The surface that the nanobody covers is a largely greasy patch on the tail collar domain of Rivihabitans pingtungensis, with polar and charged residues around and between its nonpolar ones. The binding effects described here, like the structures, come from computation rather than experiment, and any of them may be wrong. Both chains are numbered sequentially from the first residue shown, so the nanobody numbers do not follow an antibody numbering scheme.

Target, tail collar domain: MEAFIGTIMPWAGNYVPQGWLACDGATYSFMQQSQFQALYAVIGNTYGGSSAAQTFAVPDLRGRVPMGAGNALRPGTVTTLSVGAGTTQLPALAVNYIICYNGLFPMRDD

Starting nanobody: EVQLQESGGGLVQAGGSLRLSCAASGSRRFIIPKGWYRQAPGKQREVVAVIFHDGMIFYVDSVKGRFTISRDNAKNTVYLQMNSLKPEDTAVYYCNVITARRRFGLEWGKGTLVTVSS

Co-folded model of the target and the binder:
């Protein structure tokens, strides 16, 4: 599967495909694990880690609903949504989410 | 396709200096980060220094203070100034431009040999 590095998608397969990582909040060293340097260049420390420690994190989407970011909610913000009073339940189906670390580099057109 | 050419290696006495160069040509699919890596016989390839598109620079601890990475974007070239060389720095040095293409780290160029004698 050829995707832009940094693409997040739902995934129903039994294993994470080569070139992708689970969106489980894990931290990686972009100096010791050089295969992730391109992903770091795309997402930086938006979802965690520290450039001083030479690390970054992927998003943690376990038990969370991704939502559109904007000025009110910046990328990487973890928040909760209130629905109804107290015990409102919404039907949901858990699927895995994955992020591409090996694919097309998203070039800027200048 | 991107073509990388390393140069500047050689034999030097401990305490000496070398300056490595890496010129990139071809497709503009390489970008950032640009980096230097090295592999000693029988050892895994390790990162030495990396410079990102925003100018941030990172070094492996064993070379901090001795090695300096720099770049010339007009010439599409990255450099590694290696000072106070030690026999432990003996390795084949590779440059790399990390791309999104695939097969990272499996298809390196020939590199440039640096040998540091005691």
């Amino acid at each position: 599967m050829e995707a832009f590095i940094g693409t997040i998608m739902p995934w129903a397969g039994n294993y994470v495909p080569q070139g992708w990582l689970a969106c489980d909040g894990a931290t990686y060293s972009f100096m010791q694990q050089s295969q992730f340097q391109a992903l770091y260049a795309v997402i930086g420390n938006t979802y965690g880690g520290s450039s001083a420690a030479q690390t970054f994190a992927v998003p943690d989407l376990r038990g969370r609903v991704p939502m559109g970011a904007g000025n009110a909610l910046r990328p990487g913000t973890v928040t909760t949504l209130s629905v109804g009073a107290g015990t409102t339940q919404l039907p949901a189906l858990a699927v895995n989410y994955i992020i591409c670390y090996n694919g097309l580099f998203p070039m800027r057109d200048d | 396709e991107v073509q990388l050419q390393e140069s500047g290696g050689g034999l030097v006495q401990a305490g000496g200096s070398l300056r490595l160069s890496c010129a990139a040509s071809g497709s503009r699919r390489f970008i950032i980060p640009k980096g230097w890596y090295r592999q000693a016989p029988g050892k895994q390839r390790e990162v030495v220094a990396v410079i990102f598109h925003d100018g941030m620079i990172f070094y492996v601890d064993s070379v901090k203070g001795r090695f300096t990475i720099s770049r010339d974007n007009a010439k599409n070239t990255v450099y590694l100034q290696m000072n106070s060389l030690k026999p432990e720095d003996t390795a084949v040095y590779y440059c790399n431009v990390i791309t999104a293409r695939r097969r990272f780290g499996l298809e390196w160029g020939k590199g440039t040999l640096v040998t540091v004698s005691s």

On the target, a short helix supplies Ser34, Gln37, Ala38, Tyr40 and Ala41. The loop before it adds Phe30 and Met31, Ser51 and Gln54 lie to one side, and the chain's end contributes Asn102, Phe105, Met107, Arg108 and Asp110. The starting nanobody meets this surface with all three CDR loops and with two framework residues, Tyr37 and Val47. Ile31 and Pro33 come from CDR1, Phe52 and Phe58 from CDR2, and Ile98, Ala100 and Phe104 from CDR3.

Trial 1 combines two mutations, Phe58Val in CDR2 and Ala100Phe in CDR3. The pair ranks lower than the starting design, which remains the best design so far. Phe58 packs against target Phe30, Met31 and Ser51, while Ala100 rests on target Phe105. The model does not place either replacement with confidence, so their new contacts cannot be read. One shrinks a side chain and the other enlarges one, and the trial cannot say which matters more.

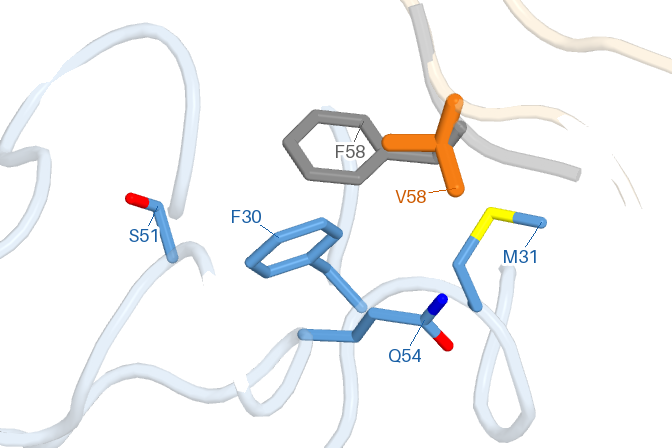
Close-up of Phe58Val, with the old side chain in gray, the new one in orange and target residues Phe30, Met31, Ser51 and Gln54 in blue. The close-ups each come from a single predicted structure, whose polar contacts are dashed; a bond that most other predictions lack is treated as absent in the text.

Trial 2 makes one mutation in CDR1, Ile31Leu. It scores level with the best design so far, which is kept. Ile31 packs on target Phe105 and Met107, whereas Leu31 makes only slight contact with Met107. Elsewhere, the binder's His53 comes to rest on target Asp110. Leucine is as greasy as isoleucine and about the same size, which may be why the swap costs so little.

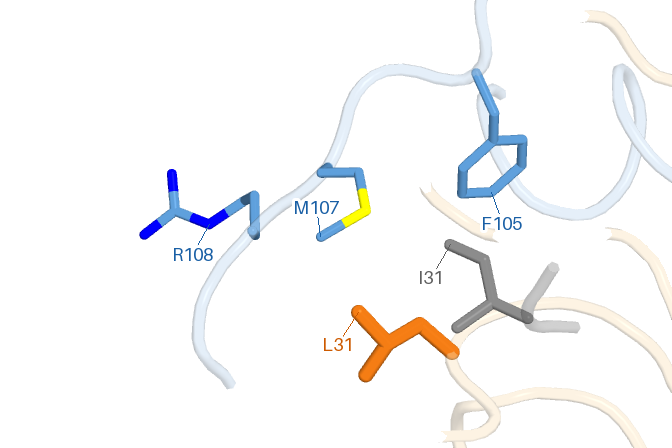
Close-up of Ile31Leu beside target residues Phe105, Met107 and Arg108.

Trial 3 pairs Tyr59Arg in CDR2 with Arg103Ser in CDR3. By the model, this variant is less likely to bind, and the best design so far is unchanged. Both original residues sit at the margin of the interface: Tyr59 lightly touches target Met31 and Gln54, and Arg103 lightly touches Asn102. Neither new side chain has a reliable position. Contacts this light do not explain the drop, and the two mutations cannot be separated.

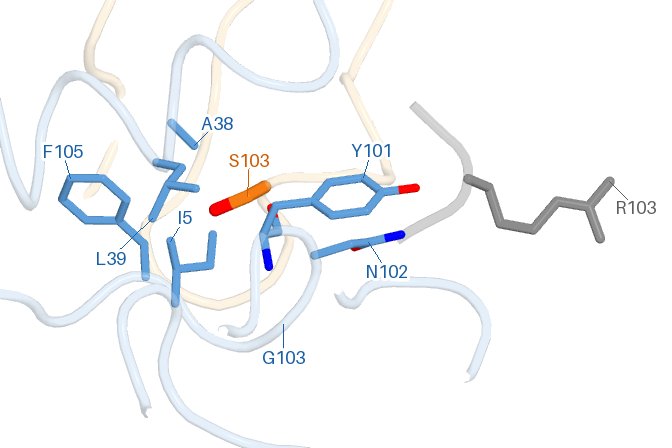
Close-up of Arg103Ser, with the variant laid onto the earlier design's pose, near target residues Asn102, Gly103 and Phe105.

Trial 4 carries three mutations: Pro33Asn in CDR1, Phe52Tyr in CDR2 and Arg102Lys in CDR3. The combination is inferior by the score and is not carried forward. Pro33 packs on target Gln37, Phe52 fits among Phe30, Tyr40 and Ala41, and Arg102 has only a light contact with Asn102. The prediction is unsure where all three replacements go. Two of the changes bring polar groups to places held by nonpolar side chains, a plausible source of the loss, though no single mutation can be blamed.

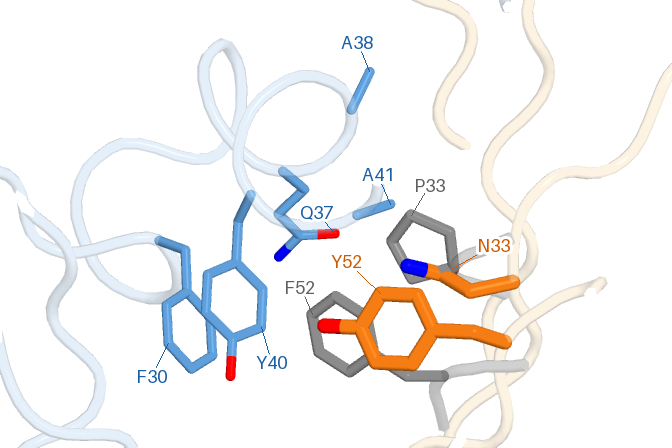
Close-up of Phe52Tyr and Pro33Asn, with target residues Phe30, Gln37, Ala38, Tyr40 and Ala41.

Trial 5 tests Phe58Leu in CDR2 alone. It ranks lower, so the best design so far stands. Phe58 lies against target Phe30, Met31 and Ser51, and the model gives Leu58 no dependable pose there. Leucine is still greasy but lacks the flat aromatic ring, which suggests that grease alone is not enough at this position.

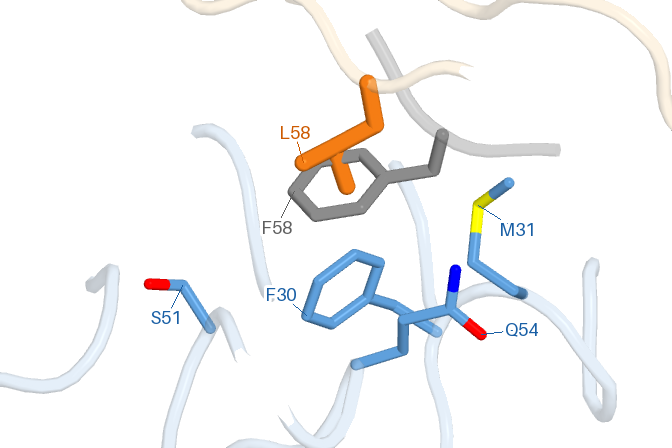
Close-up of Phe58Leu, with target residues Phe30, Met31, Ser51 and Gln54.

Trial 6 joins Ile31Val in CDR1 to Ile98Leu and Phe104His in CDR3. The triple variant is predicted to be tolerated, ranking about even with the best design so far, which stays in place. Val31 has no lasting contact with the target, where Ile31 packs on Phe105 and Met107. Leu98 keeps target Ala38 but not Gln37. Phe104 packs on target Gln35 and Asn102, while His104 instead makes a hydrogen bond to Asn102 through its backbone. Gains and losses may be cancelling out, but the trial shows only the net effect.

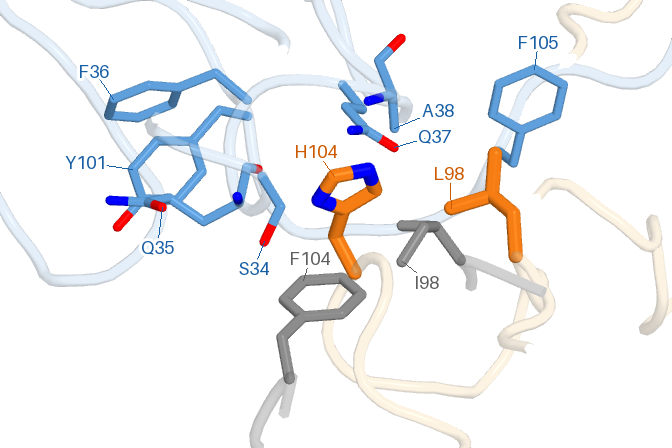
Close-up of Phe104His and Ile98Leu, with the old binder laid onto the new pose, near target residues Gln35, Gln37, Ala38 and Phe105.

Trial 7 makes the CDR3 mutation Ala100Phe by itself. It is predicted to be damaging, and the best design so far does not change. The small Ala100 packs on target Phe105, and the model cannot settle Phe100 in its place. The likely problem is bulk, since phenylalanine is much larger than alanine and the space beside Phe105 may not admit it.

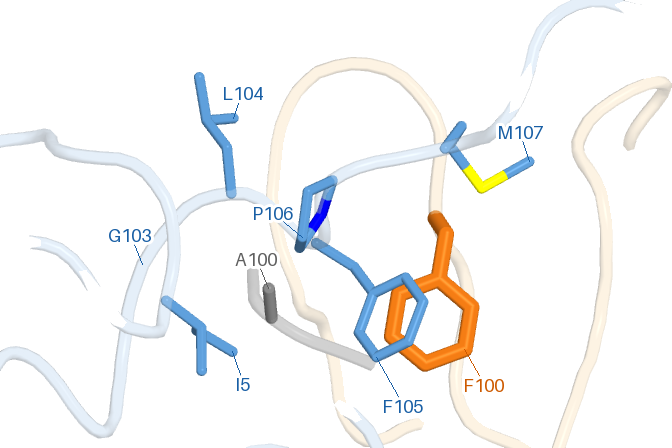
Close-up of Ala100Phe, with the variant laid onto the earlier design's pose, near target residues Ile5, Leu104, Phe105 and Met107.

Trial 8 places an acid in CDR1 with Pro33Asp. Predicted affinity is lower, and the mutation is dropped. Pro33 packs on target Gln37, but Asp33 has no trustworthy placement. A negative charge is costly to bury, and nothing in the contacts shows a positively charged partner that would repay the cost.

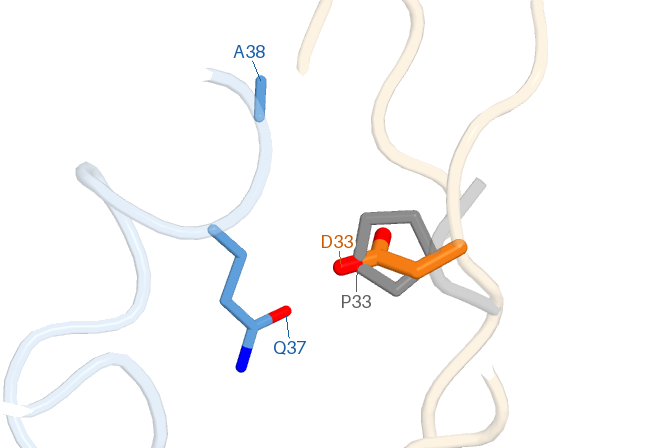
Close-up of Pro33Asp, with the variant laid onto the earlier design's pose, beside target residues Gln37 and Ala38.

Trial 9 puts two mutations in CDR2, Phe52Leu and Tyr59Arg. The pair is inferior by the score, leaving the best design so far as it was. Phe52 packs on target Phe30, Tyr40 and Ala41, a much fuller set of contacts than the light touch of Tyr59 on Met31 and Gln54. Neither Leu52 nor Arg59 is positioned with confidence. Loss of the aromatic ring at 52 may contribute, but the trial does not isolate it from the new charge at 59.

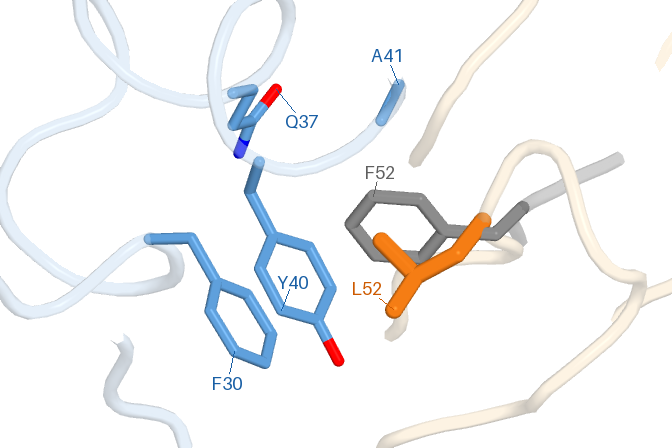
Close-up of Phe52Leu, with target residues Phe30, Gln37, Tyr40 and Ala41.

Trial 10 sets Met56Tyr in CDR2 alongside Ala100Phe in CDR3. By the model, the variant is less likely to bind, and it is not adopted. Met56 only grazes target Ser51, while Ala100 packs on Phe105; neither new aromatic residue is confidently placed. Ala100Phe is already harmful alone in trial 7, so its size may account for this result too. The effect of Met56Tyr stays unknown.

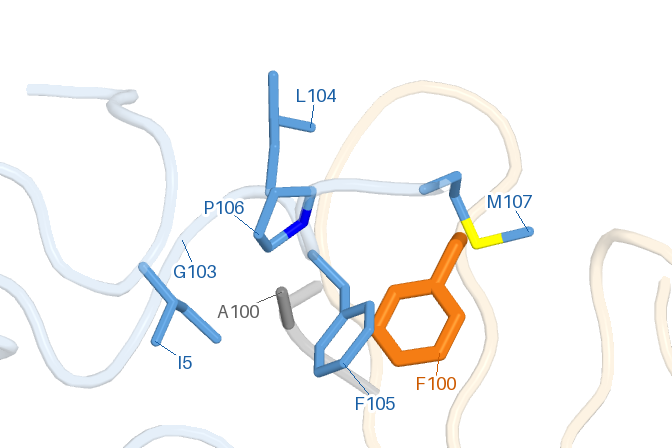
Close-up of Ala100Phe in the double variant, laid onto the earlier design's pose, near target residues Ile5, Leu104, Phe105 and Met107.

Trial 11 changes two neighbors in CDR2, Phe58Asn and Tyr59Ile. Together they rank lower than the best design so far, which is retained. Phe58 brings its ring to target Phe30, Met31 and Ser51, and Tyr59 brushes Met31 and Gln54. The model offers no firm position for Asn58 or Ile59. Asparagine is small and polar, a poor substitute for a ring among greasy neighbors, although Tyr59Ile may share in the loss.

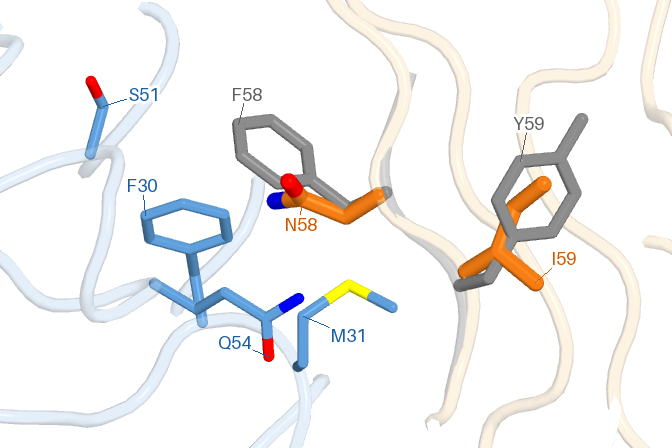
Close-up of Phe58Asn and Tyr59Ile, with the variant laid onto the earlier design's pose, near target residues Phe30, Met31, Ser51 and Gln54.

Trial 12 exchanges one aromatic residue for another in CDR2, Tyr59Trp. The score hardly moves, and the best design so far is kept. Tyr59 lightly touches target Met31 and Gln54; Trp59 forms a hydrogen bond to Gln54 through its backbone. Because that bond does not use the side chain, the exchange of rings may matter little.

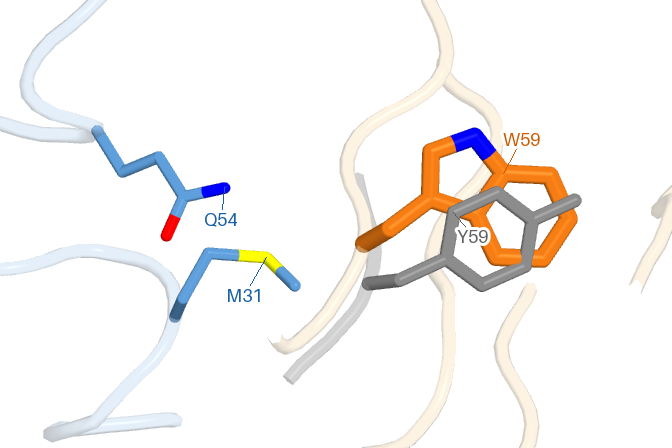
Close-up of Tyr59Trp beside target residues Met31 and Gln54.

Trial 13 returns to CDR2 with Phe58Tyr. The mutation is predicted to be damaging, and Phe58 stays in the best design so far. The original ring packs on target Phe30, Met31 and Ser51, while Tyr58 cannot be placed reliably. Tyrosine keeps the ring and adds a hydroxyl, so the likely cost is a polar group in mostly nonpolar surroundings.

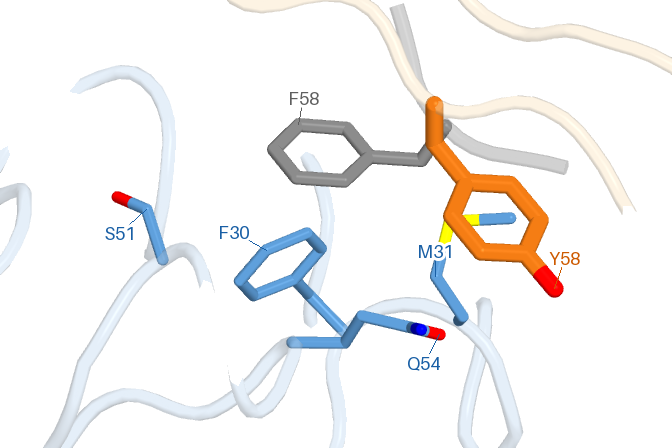
Close-up of Phe58Tyr, with target residues Phe30, Met31, Ser51 and Gln54.

Trial 14 combines Pro33Val in CDR1 with Asp54Arg in CDR2. This variant ranks far higher and becomes the best design so far. Val33 keeps the packing on target Gln37 that Pro33 has. Asp54 has no lasting contact, whereas Arg54 forms a salt bridge with target Asp110 and packs on Arg108, despite the like charge there. The binder's Phe30 also gains packing on target Met107, while Val50 gives up Gln37 and Phe104 gives up Gln35. The new pairing of opposite charges is a reasonable explanation for much of the gain, but the two mutations are not tested apart.

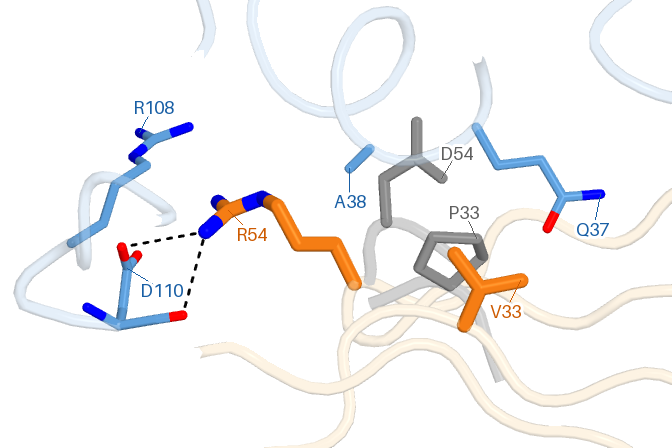
Close-up of Asp54Arg and Pro33Val, with target residues Gln37, Ala38, Arg108 and Asp110.

Trial 15 applies three mutations to that new design: Ile32Phe in CDR1, and Val50Ala and Tyr59Phe in CDR2. The result ranks far lower, and the trial 14 design remains the best so far. There, Ile32 packs on target Phe105, Val50 packs on Met31, and Tyr59 makes a backbone hydrogen bond to Gln54. None of the three replacements has a confident position. Ile32Phe adds bulk and Val50Ala removes it, so either could upset the packing, and the large loss belongs to the set as a whole.

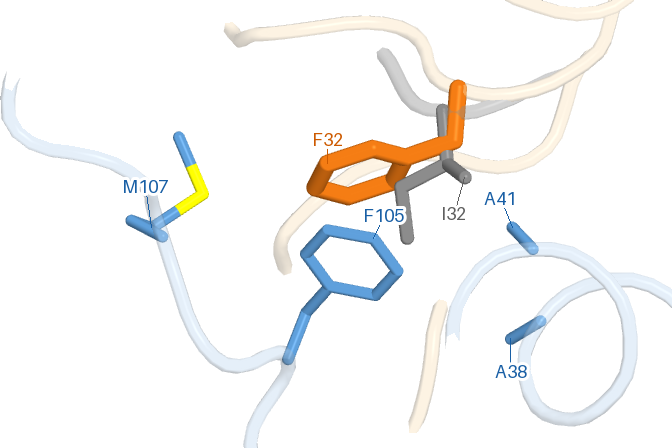
Close-up of Ile32Phe, with target residues Ala38, Ala41, Phe105 and Met107.

Trial 16 makes a single CDR3 mutation, Phe104Leu. It is superior by the score and becomes the best design so far. In the trial 14 design, Phe104 has no steady contact with the target. Leu104 packs on target Ile5, Ala38 and Asn102, and its backbone makes a hydrogen bond to Asn102. The smaller, still greasy side chain probably suits this spot better than the large ring.

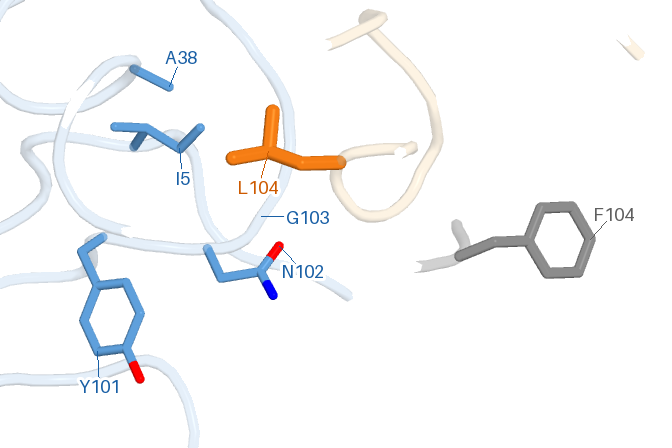
Close-up of Phe104Leu, with the old binder laid onto the new pose, near target residues Ile5, Ala38, Tyr101, Asn102 and Gly103.

Trial 17 alters two CDR3 arginines, Arg101Tyr and Arg103Lys. The pair is predicted to be neutral, and the trial 16 design is kept. Arg101 lightly touches target Gly103, Leu104 and Phe105, and Tyr101 has no lasting contact. Arg103 skims Glu2, Gln18, Asn102 and Gly103, of which Lys103 still reaches Asn102 and Gly103. Contacts this weak may simply have little to lose.

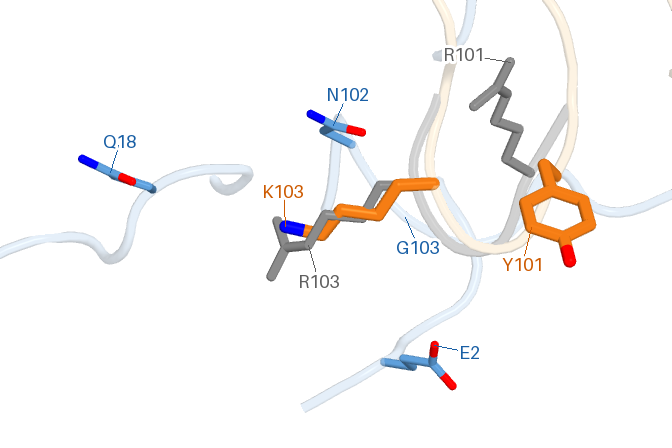
Close-up of Arg103Lys and Arg101Tyr, with target residues Glu2, Gln18, Asn102 and Gly103.

Trial 18 brings together His53Tyr and Met56Glu in CDR2 with Leu106Thr in CDR3. The variant is predicted to be advantageous and replaces the trial 16 design as the best so far. His53 has no steady contact, but Tyr53 packs on target Phe105. Met56 packs on Tyr40; Glu56 keeps that packing and adds a hydrogen bond to the same residue. Position 106 has no lasting contact before or after. The binder's Arg102 also gains a backbone-to-backbone hydrogen bond with target Leu104. An added aromatic contact and a new polar one fit the improvement, though the share of each mutation is unknown.

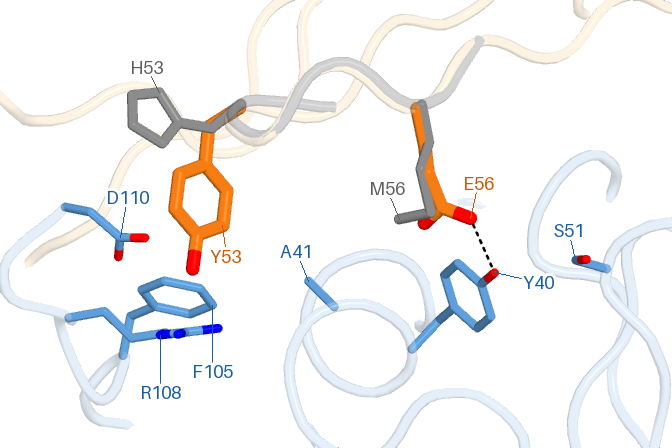
Close-up of Met56Glu and His53Tyr, with target residues Tyr40, Ala41, Ser51, Phe105, Arg108 and Asp110.

The trial 18 design is the best overall, and it ranks far above the starting nanobody. It differs from the start by Pro33Val, His53Tyr, Asp54Arg, Met56Glu, Phe104Leu and Leu106Thr.

Final nanobody: EVQLQESGGGLVQAGGSLRLSCAASGSRRFIIVKGWYRQAPGKQREVVAVIFYRGEIFYVDSVKGRFTISRDNAKNTVYLQMNSLKPEDTAVYYCNVITARRRLGTEWGKGTLVTVSS

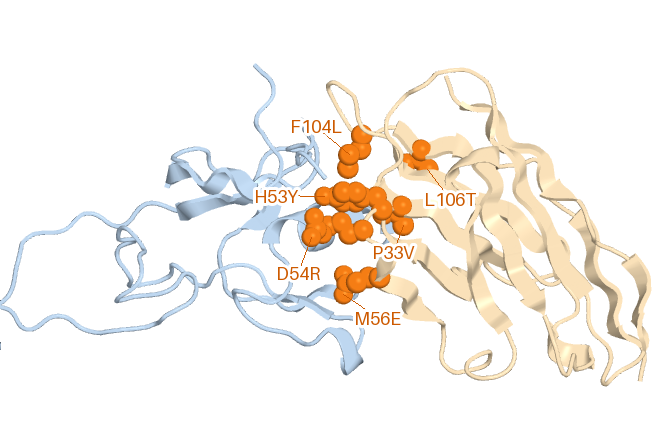
The whole final complex, with the target in pale blue, the binder in pale orange and the side chains that differ from the start shown as orange spheres.

The predictions favor a binder that lays aromatic side chains on this target's greasy patch and places polar or charged groups only where they find a partner. Position 58 gives the clearest lesson: it calls for phenylalanine, since leucine and tyrosine each rank lower alone, and valine and asparagine do so in combinations. Phe52 sits among target Phe30, Gln37, Tyr40 and Ala41 in the final model and is best kept, although its replacements are tested only alongside other mutations.

Position 100 should stay small, because phenylalanine is harmful there even alone. Position 104 favors leucine over phenylalanine in the improved design. Position 33 suits a compact nonpolar residue: aspartate alone is damaging, asparagine falls within a losing set, and valine within a winning one. Position 31 tolerates leucine, and valine is accepted there in a combination. At 59, tryptophan is tolerated, while arginine, isoleucine and phenylalanine appear only in losing combinations.

Toward the target's charged end, arginine at 54 is favored, with the credit shared with Val33. Its salt bridge with Asp110 appears when the mutation is introduced, but the final model shows only packing on Arg108, so that bond is less certain than the ranking. Tyr53 against Phe105 and Glu56 bonded to Tyr40 also look useful, again as part of a set. In the final model, the binder's Arg102 forms a salt bridge with target Glu2, a good reason to keep a positive charge there. The main things to avoid are unpaired charge at 33, extra bulk at 100 and any loss of the phenylalanine ring at 58.